# Nanobody swaps against a bacterial glutathione S-transferase

The target is a bacterial glutathione S-transferase.

Target sequence: MKLYYHPVSTTSRPIMLFAADNRVELEYQLVDIVAGEHVQPAFASINPNQAVPVLDDDGFRLTESSAILKYLADRVGSRAYPIDPRQRARVNERMDWFNTGLSRELCYGFIYPQLFPNHQRPDGHAQQQTLAWGRTNALRWLQVLDERWIGPYNDYVCGNQITIADYFGIASVTLGEAAHIDFSAWPNISRWIARMKDRPAWSVANDAFYTYLVKPYVNASFESLSLQARAA

Starting nanobody (VHH), numbered sequentially along the chain: DVQLVESGGGLVQPGGSLRLSCVASGFTFSFYVVGWVRQAPGKGLEWVSEIGMLGKALYADSVKGRFAISRDNAKNTLYLQMNRLKPEDTAVYYCARGEVSELKNLYAGQGTQVTVSS

Predicted complex (target, then binder):
């Protein structure tokens, strides 16, 4: 199986982490999305949405990282995607919750406008309004993740067993490290991040993310997600 | 082989402007922090500016507000727009890859001369 990817991409990292942790062999094909390769005709013929990742399983091409995770989990018989209809529905619910909620507000609404030139607004006023809106909404979604989905008793986002929802969600959340987001204000998210980072596959799947995106920006300035101290 | 080729230097009056270019080859340019360092006559290397993978730029205090770094990852090219040039900006300017702001682990080109003089 081949994966068209970029090693620092928030949508590629979930698959890289899952594949390493579940011993799924993938041939990695770099698409240089930073240099615009993804919008060129050659790649657009592979994915008309002009995005990574794309899985190619002997001519079966599948887009959307969440769909790819489900496909790979079923293909290798991983328990990270349960067979039980209710457990499976919970996993799907959390995957959709990340896709349409947290990723939209935290990543696209707050982090991406500060990291990616093509997400930056045309002027400083529009940029500040975008960041203010994204901050407000991201805080609401992070509160639900911290207090309700994980909470004080769950090890993972769907309970006490890892699922593909954890592989998917952890990439969106940890993207915040590139923008200097301090997750210590969310104790259950912080515990979950530490648990996911303790997995043996974490380093190999995320080495490029830390080397090329996080470390080079250690001295850069970013808007803070938290504007003031939390009330006790 | 890693190559960095600078161009665009020259003689300019104080208050003038120049635009430097650097064409990279032999590595995946888009992944790396790249930047500019300079060496004035009889002095050591001085960090000028750097720009990360996604275009976040940092500047030395001596050039902030006057110089603008940019990159075109599709063309493997790094730029430095230098405005309001001063005699103290006179130096050989090097395009560099590495820990540019820390002047560590650098791969640098041959340089281009910038002279700011009446």
């Amino acid at each position: 199986m081949k994966l068209y990817y970029h090693p620092v991409s928030t949508t590629s990292r979930p698959i890289m982490l899952f594949a390493a942790d579940n011993r799924v062999e993938l041939e990695y094909q770099l698409v240089d999305i930073v240099a615009g390769e993804h919008v060129q005709p050659a790649f657009a013929s592979i994915n008309p949405n002009q995005a990574v990742p794309v899985l190619d399983d002997d001519g079966f091409r599948l887009t959307e990282s969440s769909a790819i995770l489900k496909y790979l989990a079923d293909r290798v018989g991983s328990r990270a995607y349960p067979i039980d209809p209710r457990q499976r529905a919970r996993v799907n619910e959390r995957m959709d919750w990340f896709n349409t909620g947290l990723s939209r507000e935290l990543c696209y609404g707050f982090i991406y406008p500060q990291l990616f030139p093509n997400h930056q607004r045309p002027d400083g006023h529009a940029q500040q309004q975008t960041l203010a809106w994204g901050r407000t909404n991201a805080l609401r979604w992070l509160q639900v993740l911290d207090e309700r989905w994980i909470g004080p008793y769950n090890d993972y986002v769907c309970g006490n067993q890892i699922t593909i929802a954890d592989y998917f969600g952890i990439a969106s959340v940890t993207l915040g490290e590139a923008a200097h987001i301090d997750f210590s204000a969310w104790p259950n998210i912080s515990r979950w991040i530490a648990r996911m980072k303790d997995r043996p596959a974490w380093s190999v799947a995320n080495d490029a993310f830390y080397t090329y995106l996080v470390k080079p920006y250690v001295n850069a300035s970013f808007e803070s997600l938290s504007l003031q101290a939390r009330a006790a | 082989d890693v190559q960095l080729v600078e161009s665009g230097g020259g003689l300019v009056q104080p208050g003038g402007s120049l635009r430097l270019s650097c064409v990279a080859s032999g590595f995946t340019f888009s992944f790396y922090v790249v930047g500019w360092v300079r060496q004035a006559p009889g002095k050591g290397l001085e960090w000028v500016s750097e720009i990360g993978m996604l275009g976040k730029a940092l500047y030395a205090d001596s050039v902030k507000g006057r110089f603008a770094i940019s990159r075109d990852n599709a063309k493997n090219t790094l730029y430095l727009q230098m405005n309001r040039l001063k005699p103290e900006d006179t130096a050989v300017y090097y395009c560099a890859r590495g820990e540019v702001s820390e002047l560590k682990n650098l791969y640098a080109g041959q340089g281009t001369q910038v002279t700011v003089s009446s």

All structures and binding effects here are computed rather than measured, and they may not hold in reality.

## 1. S30H/F31M/G55A

The S30H/F31M/G55A variant is a poorer predicted binder than the starting nanobody, which remains the working design. Before the swaps, binder S30 hydrogen-bonds to target D32 and rests against V34, while binder F31 sits among target H6, P7, L30 and Y212. Binder G55 only grazes target P117 and Y217. The variant cannot be placed reliably, so its contacts are unknown. Losing the serine hydroxyl or the aromatic ring could each be costly.

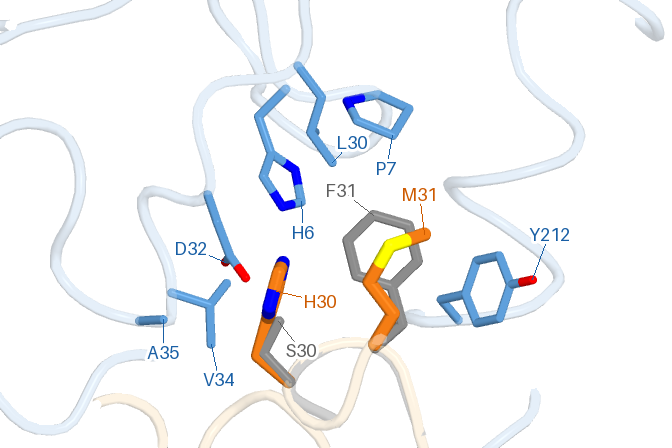
Binder swaps F31M and S30H are overlaid on the working design's pose near target H6, P7, L30, D32 and Y212, with old side chains gray, new ones orange and target residues blue. Dashes in these pictures mark polar contacts in a single prediction; the text counts only contacts that most of the models share.

## 2. G52E/G55Y/L58I

With G52E/G55Y/L58I, predicted affinity decreases sharply. The original residues make only marginal contact: G52 with target Y217, G55 with target P117 and Y217, and L58 with target A220. No dependable pose emerges for the variant, and these faint contacts do not explain the drop. Glycine permits backbone shapes that other residues resist, so replacing two may distort the binder loop.

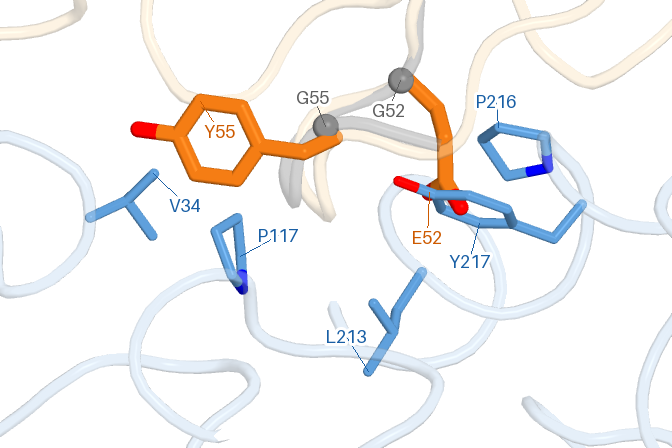
Binder swaps G55Y and G52E are superimposed on the working design's pose beside target P117, P216 and Y217.

## 3. L54F

The single swap L54F ranks worse than the working design. Binder L54 lies against a hydrophobic patch of target L115, F116 and L213, and forms a backbone hydrogen bond to target Y217. Phenylalanine is also hydrophobic, but larger and flatter. The ring may be harder to seat with the rest of the loop as it stands, although the variant's placement is too uncertain to show this.

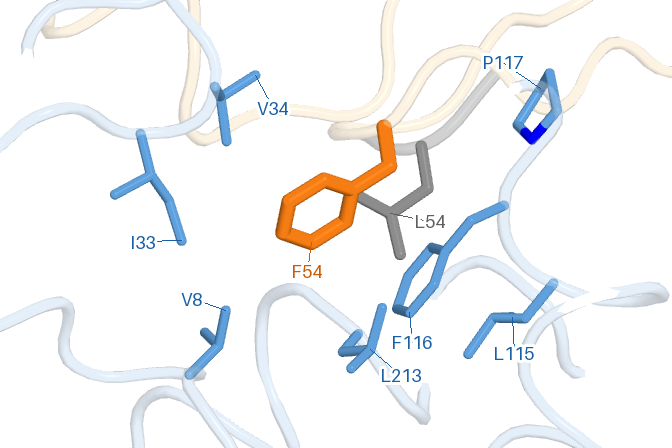
Binder swap L54F is shown with target V34, L115, F116 and L213.

## 4. S30Y/G52I/G55Y

S30Y/G52I/G55Y is computed to be unfavorable. It removes the serine that hydrogen-bonds to target D32 and adds bulk at two glycines on the fringe of target Y217. The new contacts are unresolved. Crowding at any of the three sites is conceivable, and no individual swap can take the blame.

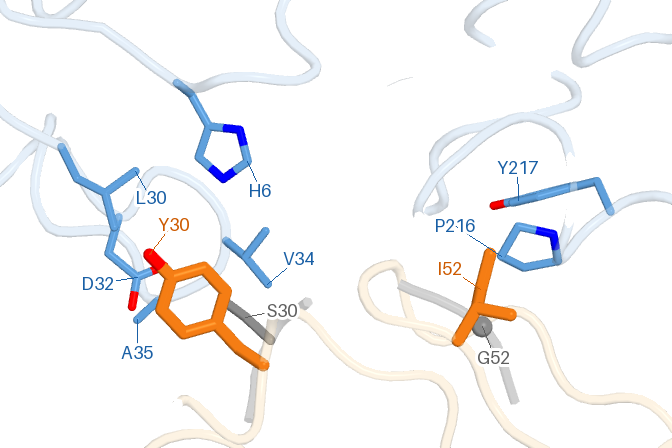
Binder swaps S30Y and G52I appear with target D32, V34, P216 and Y217.

## 5. Y32S

Y32S comes out behind in the prediction. Binder Y32 only brushes target Y212, so direct contact hardly accounts for the loss, and the serine variant has no trustworthy pose. The tyrosine ring may help support the loop that presents binder S30 and F31.

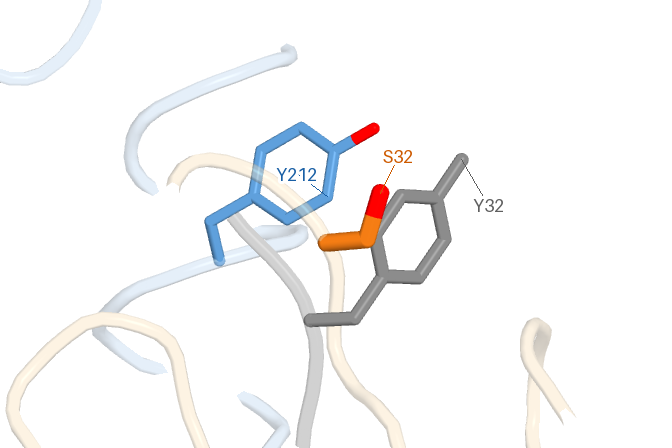
Binder swap Y32S is shown beside target Y212.

## 6. M53F/G55R/L58Y

Predicted affinity decreases with M53F/G55R/L58Y. Of the three original residues, only M53 is well engaged, fitting against target V8, V34 and Y212. A flexible methionine may follow this nonpolar surface more easily than a rigid ring. However, the variant's binding geometry is uncertain, and the larger side chains at binder positions 55 and 58 could equally be responsible.

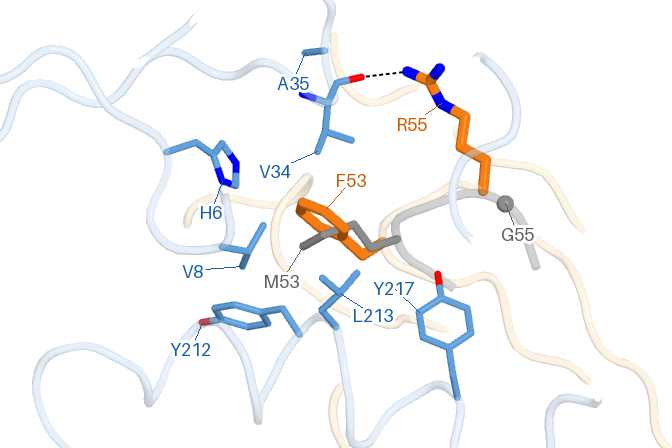
Binder swaps M53F and G55R are drawn with target V8, V34, Y212 and Y217.

## 7. G52F/L54M/K56L

G52F/L54M/K56L gives a poorer predicted binder. In the working design, L54 covers target L115, F116 and L213, while binder K56 lies along target Y217 and A220 and makes a backbone hydrogen bond to Y217. The swaps reshape both side chains, remove a positive charge and add a ring at position 52. Without a reliable model of the complex, these effects cannot be separated.

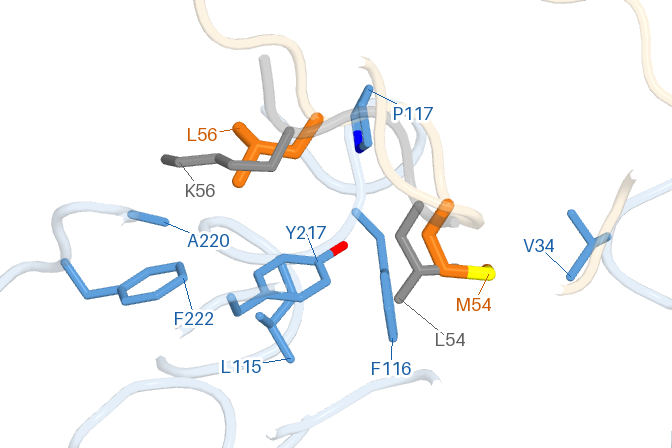
Binder swaps L54M and K56L are shown near target L115, F116, Y217 and A220.

## 8. S30D

S30D is computed to be strongly unfavorable. The binder's serine hydrogen-bonds to target D32, whereas aspartate normally cannot donate such a bond and brings a negative charge of its own. Repulsion between the two carboxylates is a plausible cause. This is inferred from the serine's surroundings, since the variant has no well-defined pose.

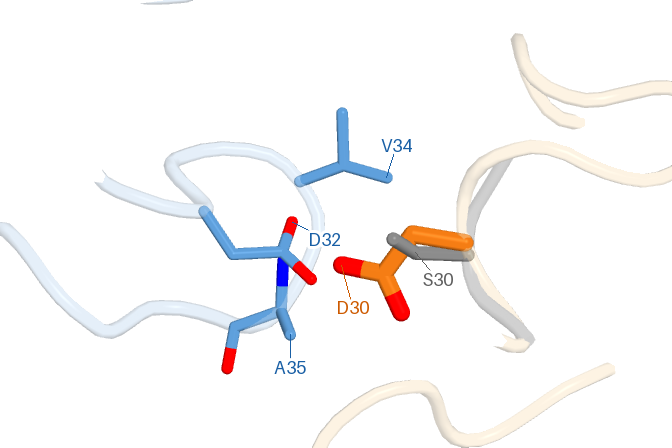
Binder swap S30D is laid onto the working design's pose next to target D32, V34 and A35.

## 9. S30H

On its own, S30H ranks worse than the working design. Histidine can form hydrogen bonds, but its ring may not fit where serine meets target D32 and V34. Its actual contacts are undetermined. Together with S30D, the result suggests that this site prefers a small, neutral hydrogen-bond donor.

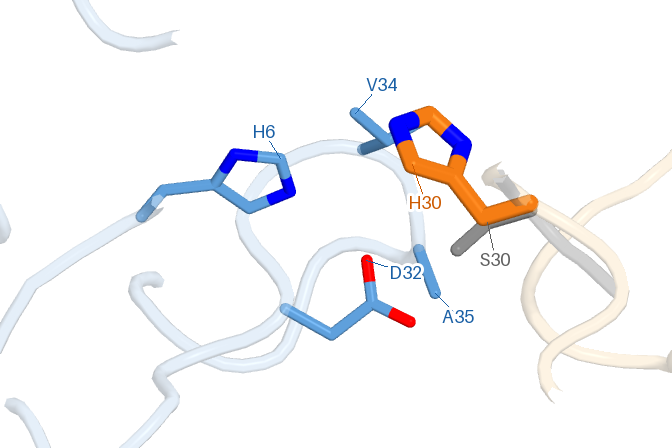
Binder swap S30H is overlaid on the working design's pose with target H6, D32, V34 and A35.

## 10. M53W/L54G/G55F

M53W/L54G/G55F comes out far behind in the prediction. Binder M53 and L54 together span a hydrophobic surface made of target V8, V34, L115, F116, Y212 and L213. Glycine strips away the side chain at position 54, while large rings arrive on either side. The variant cannot be positioned with confidence, but lost packing and an altered loop shape are both reasonable explanations.

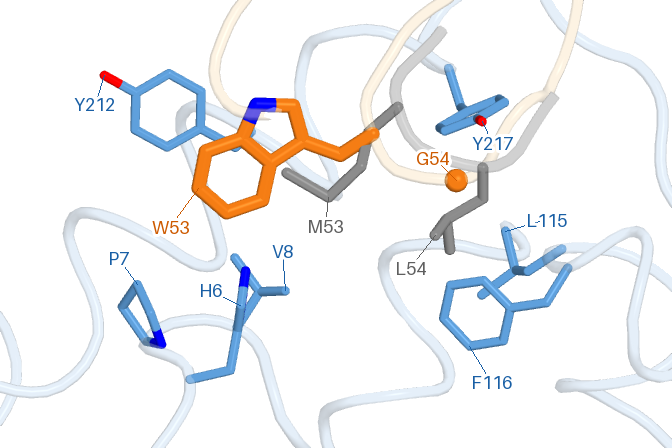
Binder swaps M53W and L54G appear with target V8, L115, F116 and Y212.

## 11. S30A/F31S/L54I

The S30A/F31S/L54I variant is a much poorer predicted binder. Alanine lacks the hydroxyl for bonding to target D32, and serine offers little of the surface that F31 presents to target H6, P7, L30 and Y212. Isoleucine changes the branching of the side chain facing target L115 and F116. Several losses may add up, although no credible pose is available to confirm them.

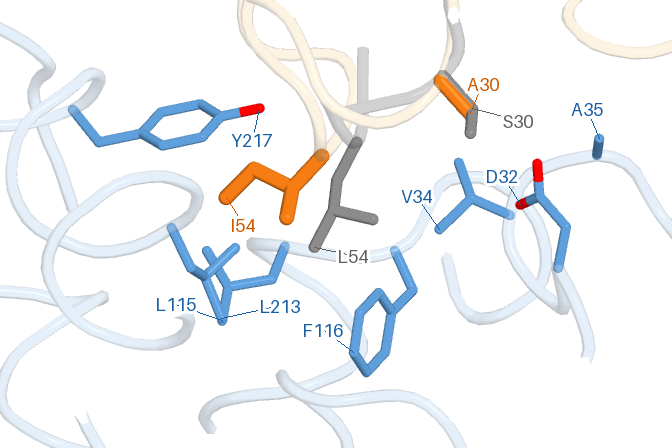
Binder swaps L54I and S30A are superimposed on the working design's pose near target D32, V34, L115, F116 and L213.

## 12. F31Y

Predicted affinity decreases with F31Y. The swap adds just a hydroxyl to the ring nestled among target H6, P7, L30 and Y212. Where the tyrosine settles is unclear, but the site may lack either room or a hydrogen-bond partner for that polar group. The starting nanobody is still the working design.

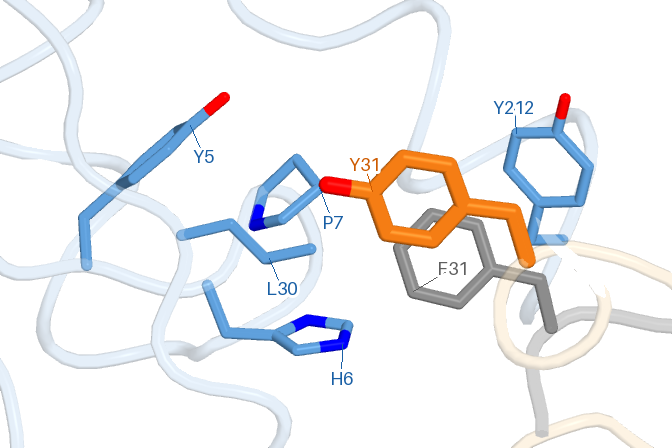
Binder swap F31Y is shown among target H6, P7, L30 and Y212.

## 13. G52L

G52L ranks far better and is carried forward into the working design. Where glycine scarcely reaches target Y217, leucine packs against it. Elsewhere, binder Y32 now rests on target Y212, while binder N73 loses its contact with target V34. Burying an aliphatic side chain against the tyrosine probably supplies much of the gain. The earlier glutamate, isoleucine and phenylalanine at position 52 all come with other swaps, so their individual effects remain unknown.

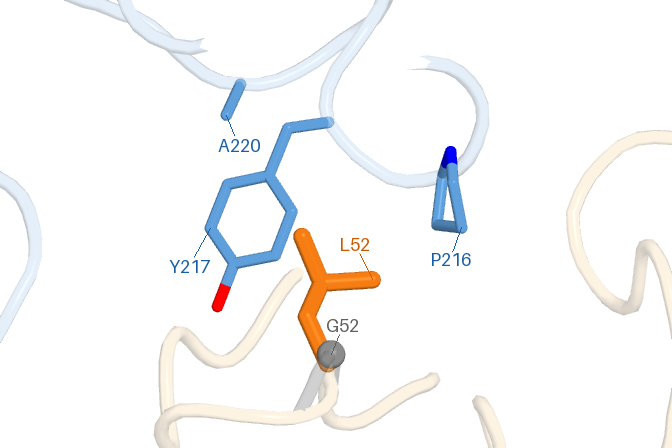
Binder swap G52L is drawn with target P216, Y217 and A220.

## 14. L54F/K56R/S101R

Added to the G52L design, L54F/K56R/S101R yields a better predicted binder, and all three swaps are kept. F54 retains the leucine's contacts with target L115, F116 and L213 and the backbone hydrogen bond to Y217, and adds packing against target V34 and Y217. Binder K56 at this stage rests only on target A220. R56 lies against both Y217 and A220 and hydrogen-bonds to the backbone of target Q114 and S221, a bridging role suited to its several donor groups. Binder R101 leans on target N219, which serine only skims.

No single swap can be credited. Because L54F alone ranks worse in trial 3, the ring may depend on L52 or R56, or the arginines may offset its cost.

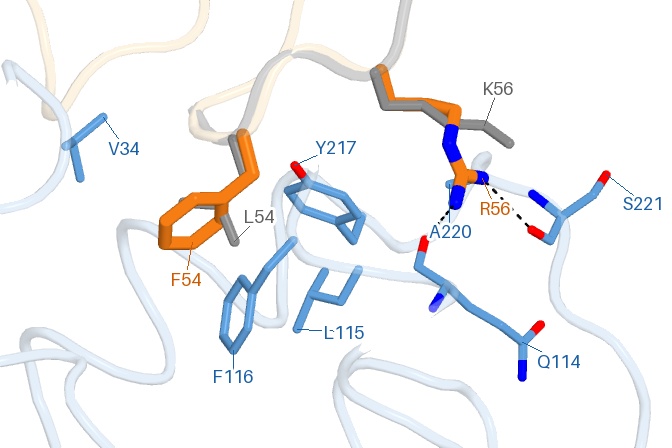
Binder swaps L54F and K56R are shown with target V34, Q114, L115, F116, Y217, A220 and S221.

## Final design

The best design carries G52L/L54F/K56R/S101R. It ranks far better than the starting nanobody, and its interface is predicted with confidence.

Final sequence: DVQLVESGGGLVQPGGSLRLSCVASGFTFSFYVVGWVRQAPGKGLEWVSEILMFGRALYADSVKGRFAISRDNAKNTLYLQMNRLKPEDTAVYYCARGEVRELKNLYAGQGTQVTVSS

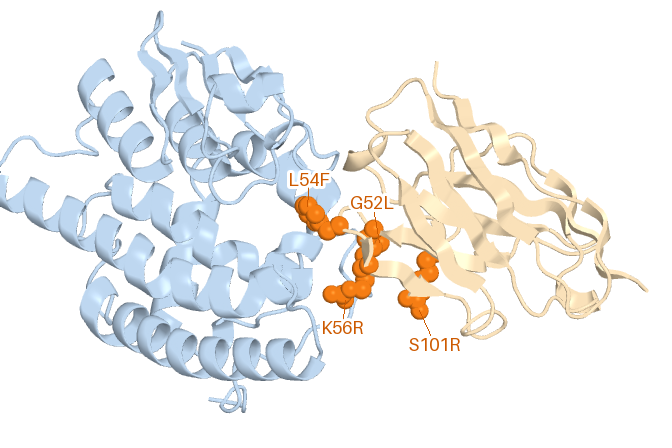
The whole final complex is shown with the target pale blue, the binder pale orange and the side chains that differ from the start as orange spheres.

## What the target wants from a binder

In the binder's first loop, the predictions favor a small hydrogen-bond donor, S30, opposite target D32, and a nonpolar ring, F31, among target H6, P7, L30 and Y212. Aromatic Y32 also meets target Y212.

In the second loop, they favor a hydrophobic run: L52 on target Y217, M53 on target V8 and V34, and F54 on the target's L115, F116 and L213 patch. L52 is the only gain isolated by a single swap. F54 is supported only alongside L52, R56 reaching the target backbone, and R101 against target N219. The modelled interface also includes binder V33 on target P216, binder N73 on target A35 and a salt bridge from binder E99 to target K215, none of them tested by a swap.

The predictions disfavor histidine and especially aspartate at binder position 30, tyrosine at 31 and serine at 32. Keeping M53 and G55 is prudent, since every variant that replaces either ranks worse, though always in company with other swaps.